Substitutions in a nanobody against a PTS IIA protein

The target is the nitrogen regulatory IIA component of the PTS system from Oxalobacteraceae.

Target sequence: MNTFSQYLLPENIFLDLRAANKLQAFALIAGLLERNCHINRALVYQKLYERENMDSTGLGSGVAIPHAQVAGIKQPIAAFVRLHAPLDFSAPDEQPVSELFVLLLPVRTTRDHLQILAELAGMLCDPQFRTGLGNAGDVSAVLQCLQKQTLAS

Starting nanobody, numbered sequentially along its chain: QVQLQESGGGLVQPGGSLTLSCAASGYTSYVFFTGWFRQAPGKENEGVAAISGSGRYTTYADSVKGRFTISRDNAKDTVYLRMNSLKPEDTAIYYCASLRTDLRTGEIYMYWGQGTQVTVSS

Predicted starting complex, target first:
Amino acid sequence: MNTFSQYLLPENIFLDLRAANKLQAFALIAGLLERNCHINRALVYQKLYERENMDSTGLGSGVAIPHAQVAGIKQPIAAFVRLHAPLDFSAPDEQPVSELFVLLLPVRTTRDHLQILAELAGMLCDPQFRTGLGNAGDVSAVLQCLQKQTLAS
Amino acid sequence: QVQLQESGGGLVQPGGSLTLSCAASGYTSYVFFTGWFRQAPGKENEGVAAISGSGRYTTYADSVKGRFTISRDNAKDTVYLRMNSLKPEDTAIYYCASLRTDLRTGEIYMYWGQGTQVTVSS
């Protein structure tokens, strides 16, 4: 099982997030993660905002990987978000983003930090994975799609 | 297609320094990040350091923080890993990897170099 799926709890899969823009999406996600994972929403929002403001996390092909180091967590926290309507992330292919792979990482960076991002990025390079995930209609289907994905070279 | 070429590895005494380079060539792509990974004999691959395409965001493994510095030269599409205060534990094959988006198609690719050996031994 890939590392992103290891840290993805079913309650952190949000399949119809309604946000007017990228920053509102981050605020909503931070609030949901505060409720589900008992982390400070203002800190989560701040760190996601700061990381995004340095360089967009939009990859292209409708996906983004918002990520940040957040104080006070001891292991990564993952969330999967499908947006109700696609949002501008200034992605390099100029396409709006409909799916977010959110990753919060401990400030004390382990050797897994970069490896987790690289593993996730490798999965997202596979168009069949992206299409299969886009067709997943509920939390169980999303988890199954993510858990089945093997790391292609 | 983008190709990554590492250089700068070698044999060095404990406490010494090396600078690794990762030069990218090929057609224009958007760089999401470029990073260094290493694999020691009998161990799993581990991330060492990464830098965003703009150079404004960097991250380091705890084991190298304060000793290694990652930087980039955007004009040359080249990323550097300056390694100071080297320890025997740093002995590994170091691989460059880069996540990029093809600006013509929007496709996302992860590229890997062939690796360069770093050996820290007295």

Every verdict on binding comes from a predicted score for the interface, and the structures too are computed rather than measured.

Gly106, in the nanobody's CDR3, hydrogen-bonds through its backbone to target Ser61. What does Gly106Ser do? Predicted binding is much stronger, and the substitution is kept. Serine preserves the backbone bond, rests against target Asp93 and hydrogen-bonds to both Asp93 and Gln95, although binder Met110 loses contact with target Ala118. A small hydroxyl group probably suits this polar loop.

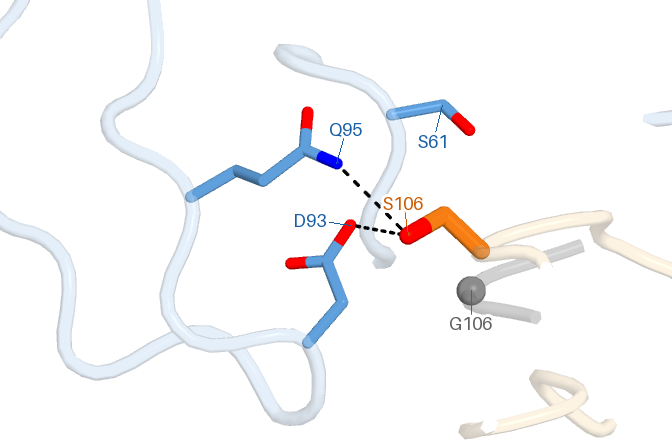
Gly106Ser, with the old residue in gray, the new one in orange and target Ser61, Asp93 and Gln95 in blue. The close-ups each come from a single predicted structure, whose polar contacts are dashed; the description keeps to bonds found in a majority of the models.

In CDR1, Phe32 lies against target Thr57, Leu59 and Ile65. How does Phe32Asn fare? The mutant outperforms the best design so far in silico and takes its place. Asn32 retains only the Leu59 contact, while binder Ser52 and Ser106 settle against target Asp55 and Ser61, respectively. The smaller side chain may let the neighboring loops fit more closely.

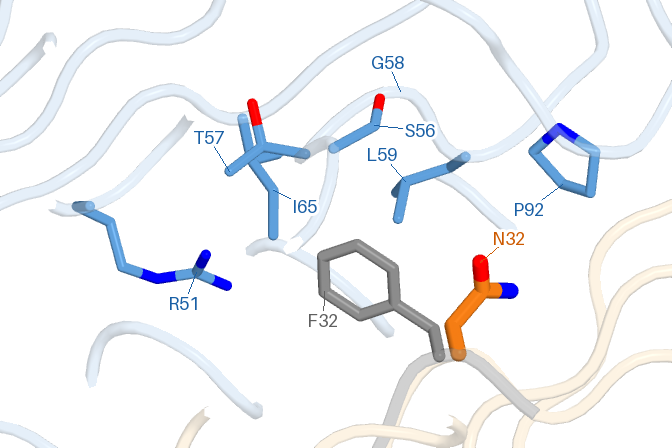
Phe32Asn among target residues including Thr57, Leu59 and Ile65.

What follows from Leu103Glu, which replaces a CDR3 leucine resting on target Pro92? It is predicted to be very harmful, so leucine stays. Glutamate still reaches Pro92, and binder Met110 regains target Ala118, so lost contacts do not explain the result. A likely cost is placing a negative charge against a nonpolar ring and near target Asp93.

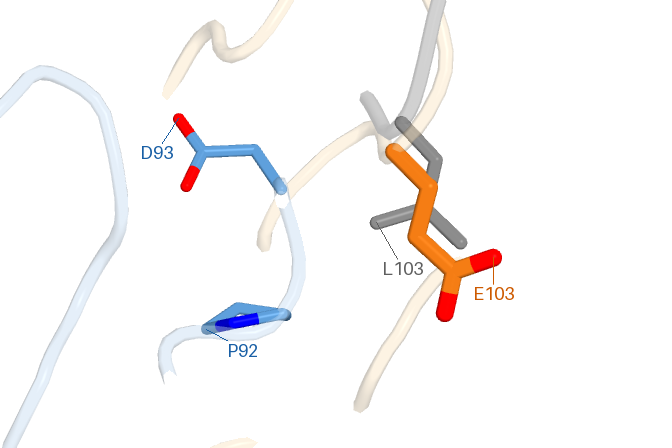
Leu103Glu beside target Pro92 and Asp93.

Binder Ser106 now touches and hydrogen-bonds to target Ser61 and Asp93. What happens on reverting it with Ser106Gly? The reversal is predicted to be neutral, and the design keeps serine. Glycine holds only the backbone bond to Ser61. The contacts do not explain why serine mattered so much earlier; perhaps its side chain counts for less once binder Asn32 is present.

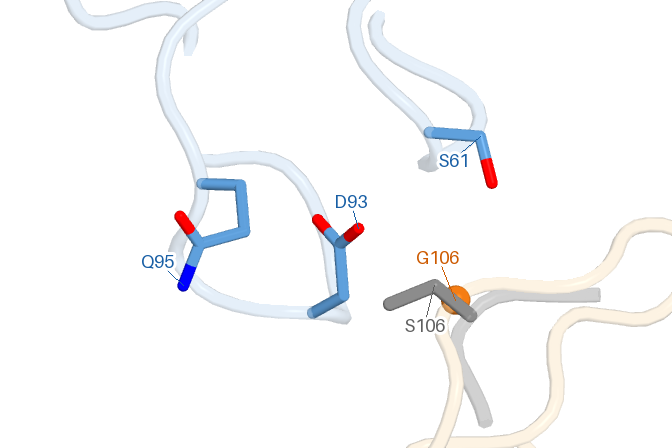
Ser106Gly with target Ser61, Asp93 and Gln95.

Binder Asn32 contacts target Leu59, and Met110 in CDR3 now contacts target Ala121. How does Asn32Phe/Met110Phe compare? It is far inferior by the score and is dropped. Phe32 touches Leu59 and Phe110 meets target Ala118, but the nanobody shifts, and its losses include the salt bridge from Glu107 to target Arg130. Added bulk may displace the loops, though this mutant alone cannot assign the blame.

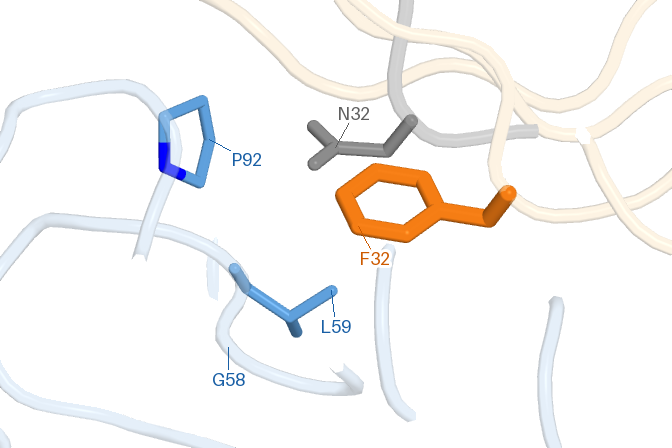
Asn32Phe near target Gly58, Leu59 and Pro92.

Within CDR3, Ser106 bonds to target Ser61 and Asp93, while Ile108 sits against target Leu59 and Cys125. What is the effect of Ser106Tyr/Ile108Trp? Predicted binding is much weaker, and neither substitution is kept. Tyr106 touches target Pro92 and Asp93 without serine's hydrogen bonds. Trp108 spreads across a wider patch, including target Leu124 and Arg130, and bonds to the Ala121 backbone. Elsewhere some contacts form, but binder Asn32 leaves Leu59 and binder Arg56 loses its salt bridge to target Asp55. Accommodating the rings seems to cost more than their contacts return.

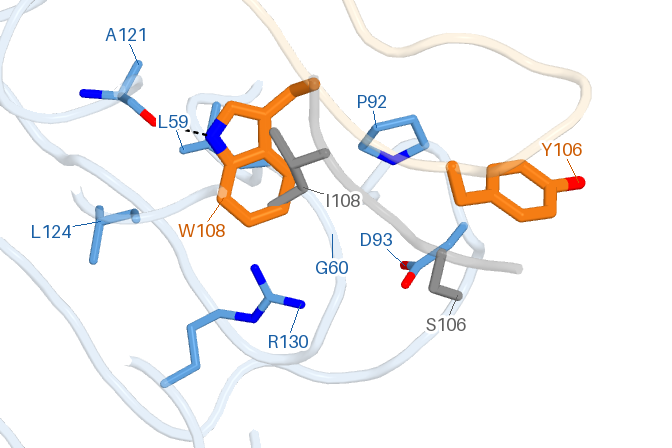
Ser106Tyr/Ile108Trp with target residues including Leu59, Pro92, Asp93, Ala121 and Arg130.

What does Met110Phe do alone, replacing the binder's methionine next to target Ala121? It is predicted to be harmless but brings no gain, so methionine remains. The ring contacts target Ala118 instead, and binder Ser106 fits less closely against target Ser61. This tolerance suggests that Asn32Phe/Met110Phe suffered from Phe32, alone or in combination.

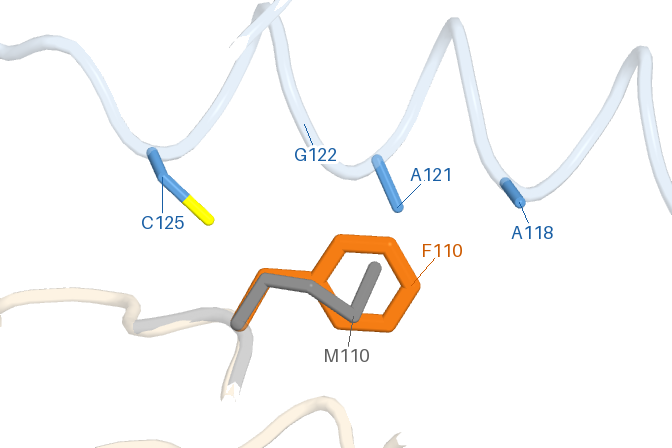
Met110Phe beside target Ala118, Ala121, Gly122 and Cys125.

Binder Asn32 touches only target Leu59. How does the design respond to Asn32Trp? The mutant underperforms badly in silico and is set aside. Tryptophan reaches target Thr57, Leu59 and His67 and hydrogen-bonds to the Ser56 backbone, while binder Ser106 loses its close fit against target Ser61. As with phenylalanine, a large ring here probably hinders the seating of the other loops.

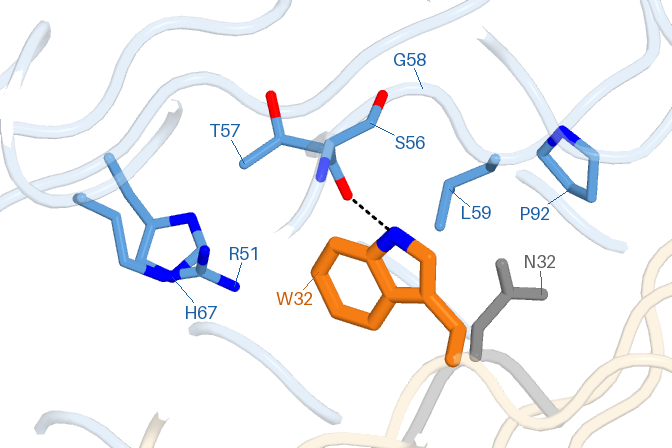
Asn32Trp among target residues including Ser56, Thr57, Leu59 and His67.

Tyr57 in CDR2 leans on target Arg51 and Met54. What comes of Tyr57Gly? The substitution is predicted to be deleterious, and tyrosine stays. Glycine only grazes target Met54 and Asp55, and new contacts elsewhere, such as binder Thr59 against target His113, do not compensate. The ring likely provides a useful surface for the long arginine and methionine side chains.

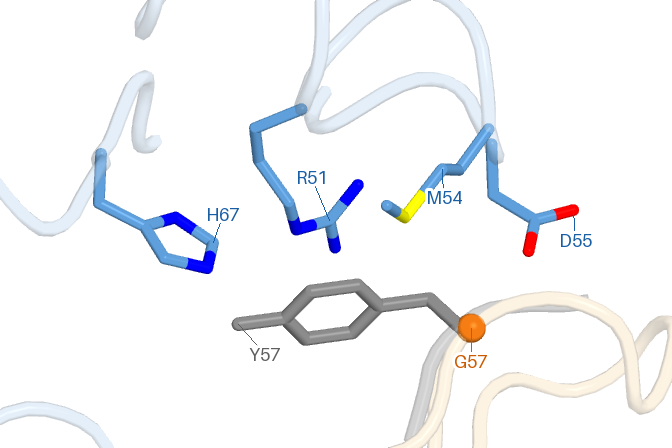
Tyr57Gly with target Arg51, Met54, Asp55 and His67.

Thr101 in CDR3 hydrogen-bonds to the backbone of target Leu59 and touches Pro92. Does Thr101Ser change anything? Predicted binding is weaker, so threonine is retained. Serine makes both of the same contacts, but binder Arg56 trades its salt bridge with target Asp55 for contact with Met54. Threonine's branched side chain may steady the loop, although the local contacts show no clear cause.

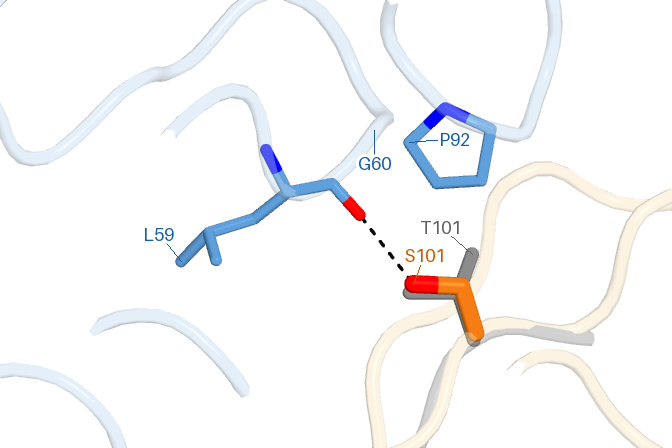
Thr101Ser next to target Leu59, Gly60 and Pro92.

Binder Ile108 contacts target Leu59 and Cys125, and its neighbor Tyr109 just brushes Cys125. Where does Ile108Val/Tyr109Ser stand? By the score it is far inferior, and it is discarded. Val108 keeps Leu59 but not Cys125, Ser109 has no lasting contact, and the nanobody shifts, losing the salt bridge from its Arg56 to target Asp55. Poorer coverage of the hydrophobic patch is a plausible cause, but the two substitutions cannot be separated.

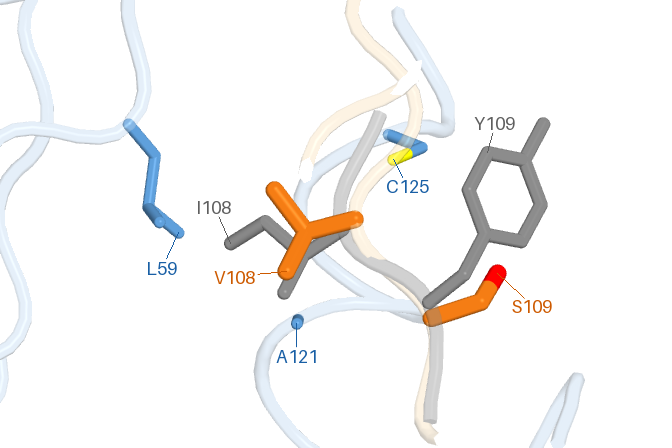
Ile108Val/Tyr109Ser with target Leu59, Ala121 and Cys125, the old binder laid onto the new pose.

What about Ser106Tyr by itself, at the binder serine that bonds to target Ser61 and Asp93? It is predicted to be highly deleterious, and serine stays. The mutant cannot be placed reliably on the target, so its contacts are unknown. A rigid ring may fit this polar site poorly, which could also account for the result of Ser106Tyr/Ile108Trp.

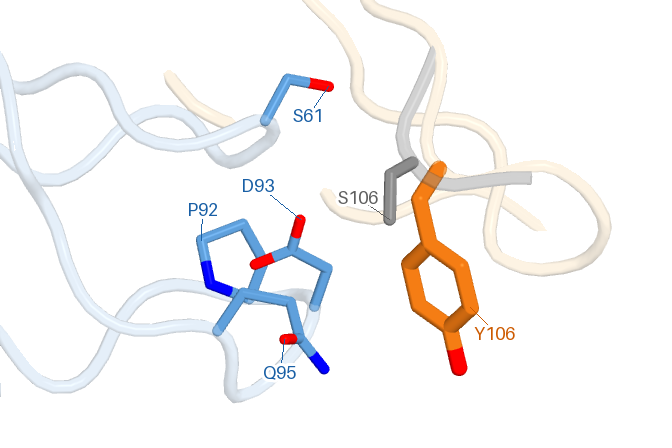
Ser106Tyr with target Ser61, Pro92, Asp93 and Gln95.

Binder Leu103 rests on target Pro92, while binder Tyr109 has only slight contact with target Cys125. How does Leu103Tyr/Tyr109Met perform? Predicted binding is about the same, and the best design so far stands. Tyr103 skims target Pro92 and Asp93, and Met109 skims Cys125. Binder Ile108 gains target Gly60, while the salt bridge from binder Glu107 to target Arg130 disappears. These changes may offset each other, and an uncharged residue at 103 seems easier to accept than glutamate.

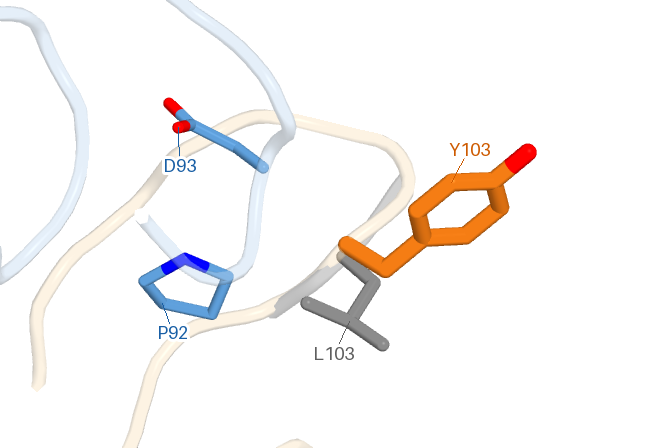
Leu103Tyr beside target Pro92 and Asp93.

Phe33 in CDR1 makes only glancing contact with target Arg51 and His67. What is predicted for Phe33Ser? The mutant underperforms by a wide margin in silico and is not kept. No dependable binding arrangement emerges. Since the ring hardly meets the target, its role may be to support the shape of the nanobody's own loops.

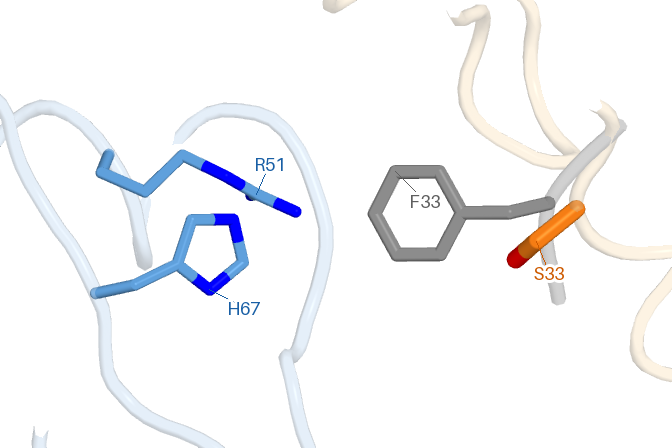
Phe33Ser near target Arg51 and His67, the mutant laid onto the earlier design's pose.

Ser54 in CDR2 hydrogen-bonds to target Asp55, and Tyr109 in CDR3 grazes target Cys125. What does Ser54Pro/Tyr109His do? The pair is predicted to be beneficial, and both substitutions are carried forward. Pro54 lies against Asp55, and binder Arg56 adds close contact and a backbone hydrogen bond to that aspartate. His109 remains marginal at Cys125. Proline may stiffen CDR2 in a favorable shape, though neither substitution is tested alone.

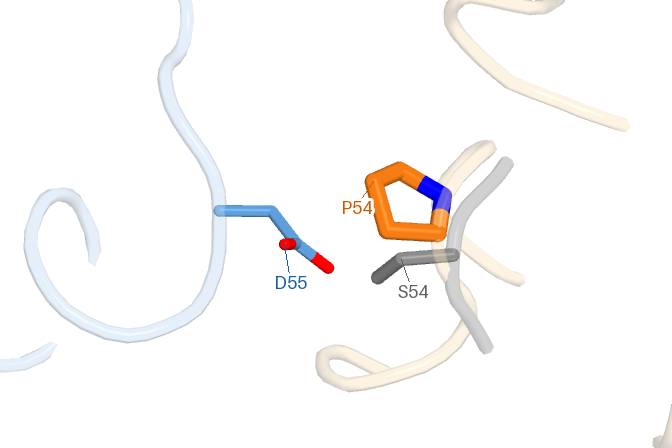
Ser54Pro beside target Asp55.

Binder Phe33 now lightly touches target Arg51, Ile65 and His67, and binder Ser106 bonds to target Ser61, Asp93 and Gln95. How does Phe33His/Ser106Ala turn out? It is predicted to be very harmful and is dropped. Its placement is too uncertain to reveal contacts. Alanine lacks the bonding hydroxyl, but the earlier Ser106Gly and Phe33Ser results make the loss of phenylalanine the likelier cause, without proving it.

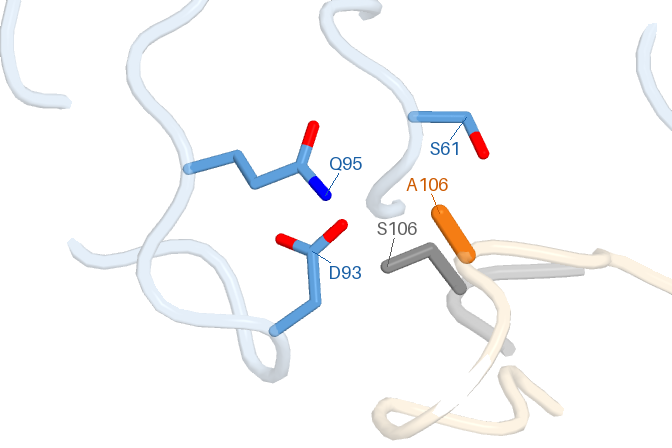
Ser106Ala with target Ser61, Asp93 and Gln95, the mutant laid onto the earlier design's pose.

With binder Ser106 bonded to target Ser61, Asp93 and Gln95, and binder His109 brushing target Cys125, what results from Ser106Arg/His109Ile? The pair is predicted to be neutral and is not adopted. Arg106 keeps the backbone bond to Ser61, lies along Asp93 and Gln95, and forms a salt bridge with Asp93. Ile109 hardly reaches Cys125, and binder Thr59 loses target Leu114. The flexible arginine may replace serine's hydrogen bonds with a charge pair of similar worth.

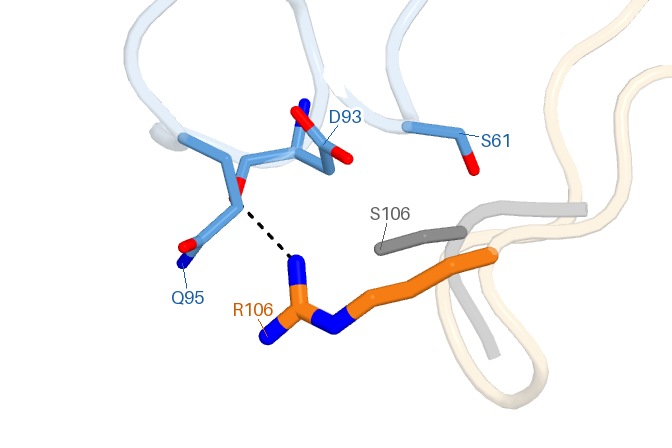
Ser106Arg with target Ser61, Asp93 and Gln95.

The best design overall is Phe32Asn/Ser54Pro/Gly106Ser/Tyr109His. It is far superior to the start by the score, and its interface is predicted with confidence.

Final sequence: QVQLQESGGGLVQPGGSLTLSCAASGYTSYVNFTGWFRQAPGKENEGVAAISGPGRYTTYADSVKGRFTISRDNAKDTVYLRMNSLKPEDTAIYYCASLRTDLRTSEIHMYWGQGTQVTVSS

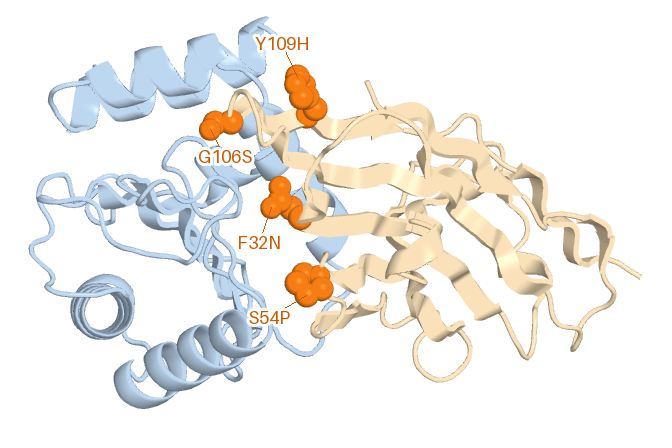
The whole final complex, with the target in pale blue, the binder in pale orange and side chains that differ from the start as orange spheres.

The predictions favor a binder that covers the target's Leu59, Ala121 and Cys125 with aliphatic side chains, here Leu99 and Ile108, and meets target Pro92 with uncharged ones, here Tyr30, Thr101 and Leu103. Binder Tyr57 supplies a ring against target Arg51 and Met54, while framework Phe37 covers target Leu114, Gln115 and Ala118.

Around these patches, the favored design makes polar contacts. Binder Ser52, Pro54 and Arg56 surround target Asp55, and binder Glu107 pairs with target Arg130. Binder position 106 suits a residue that keeps the backbone bond to target Ser61: serine also engages Asp93 and Gln95, though glycine and arginine appear in mutants that score comparably.

Elsewhere on the binder, the predictions prefer a compact asparagine at 32 and phenylalanine at 33, and allow some variety at 109 and 110. They disfavor aromatic rings at 32 and 106, a negative charge at 103, and trimming Phe33, Tyr57, Thr101 or the Ile108 and Tyr109 pair. A side chain that touches more of the target need not improve predicted binding, and one that hardly touches it may still be needed.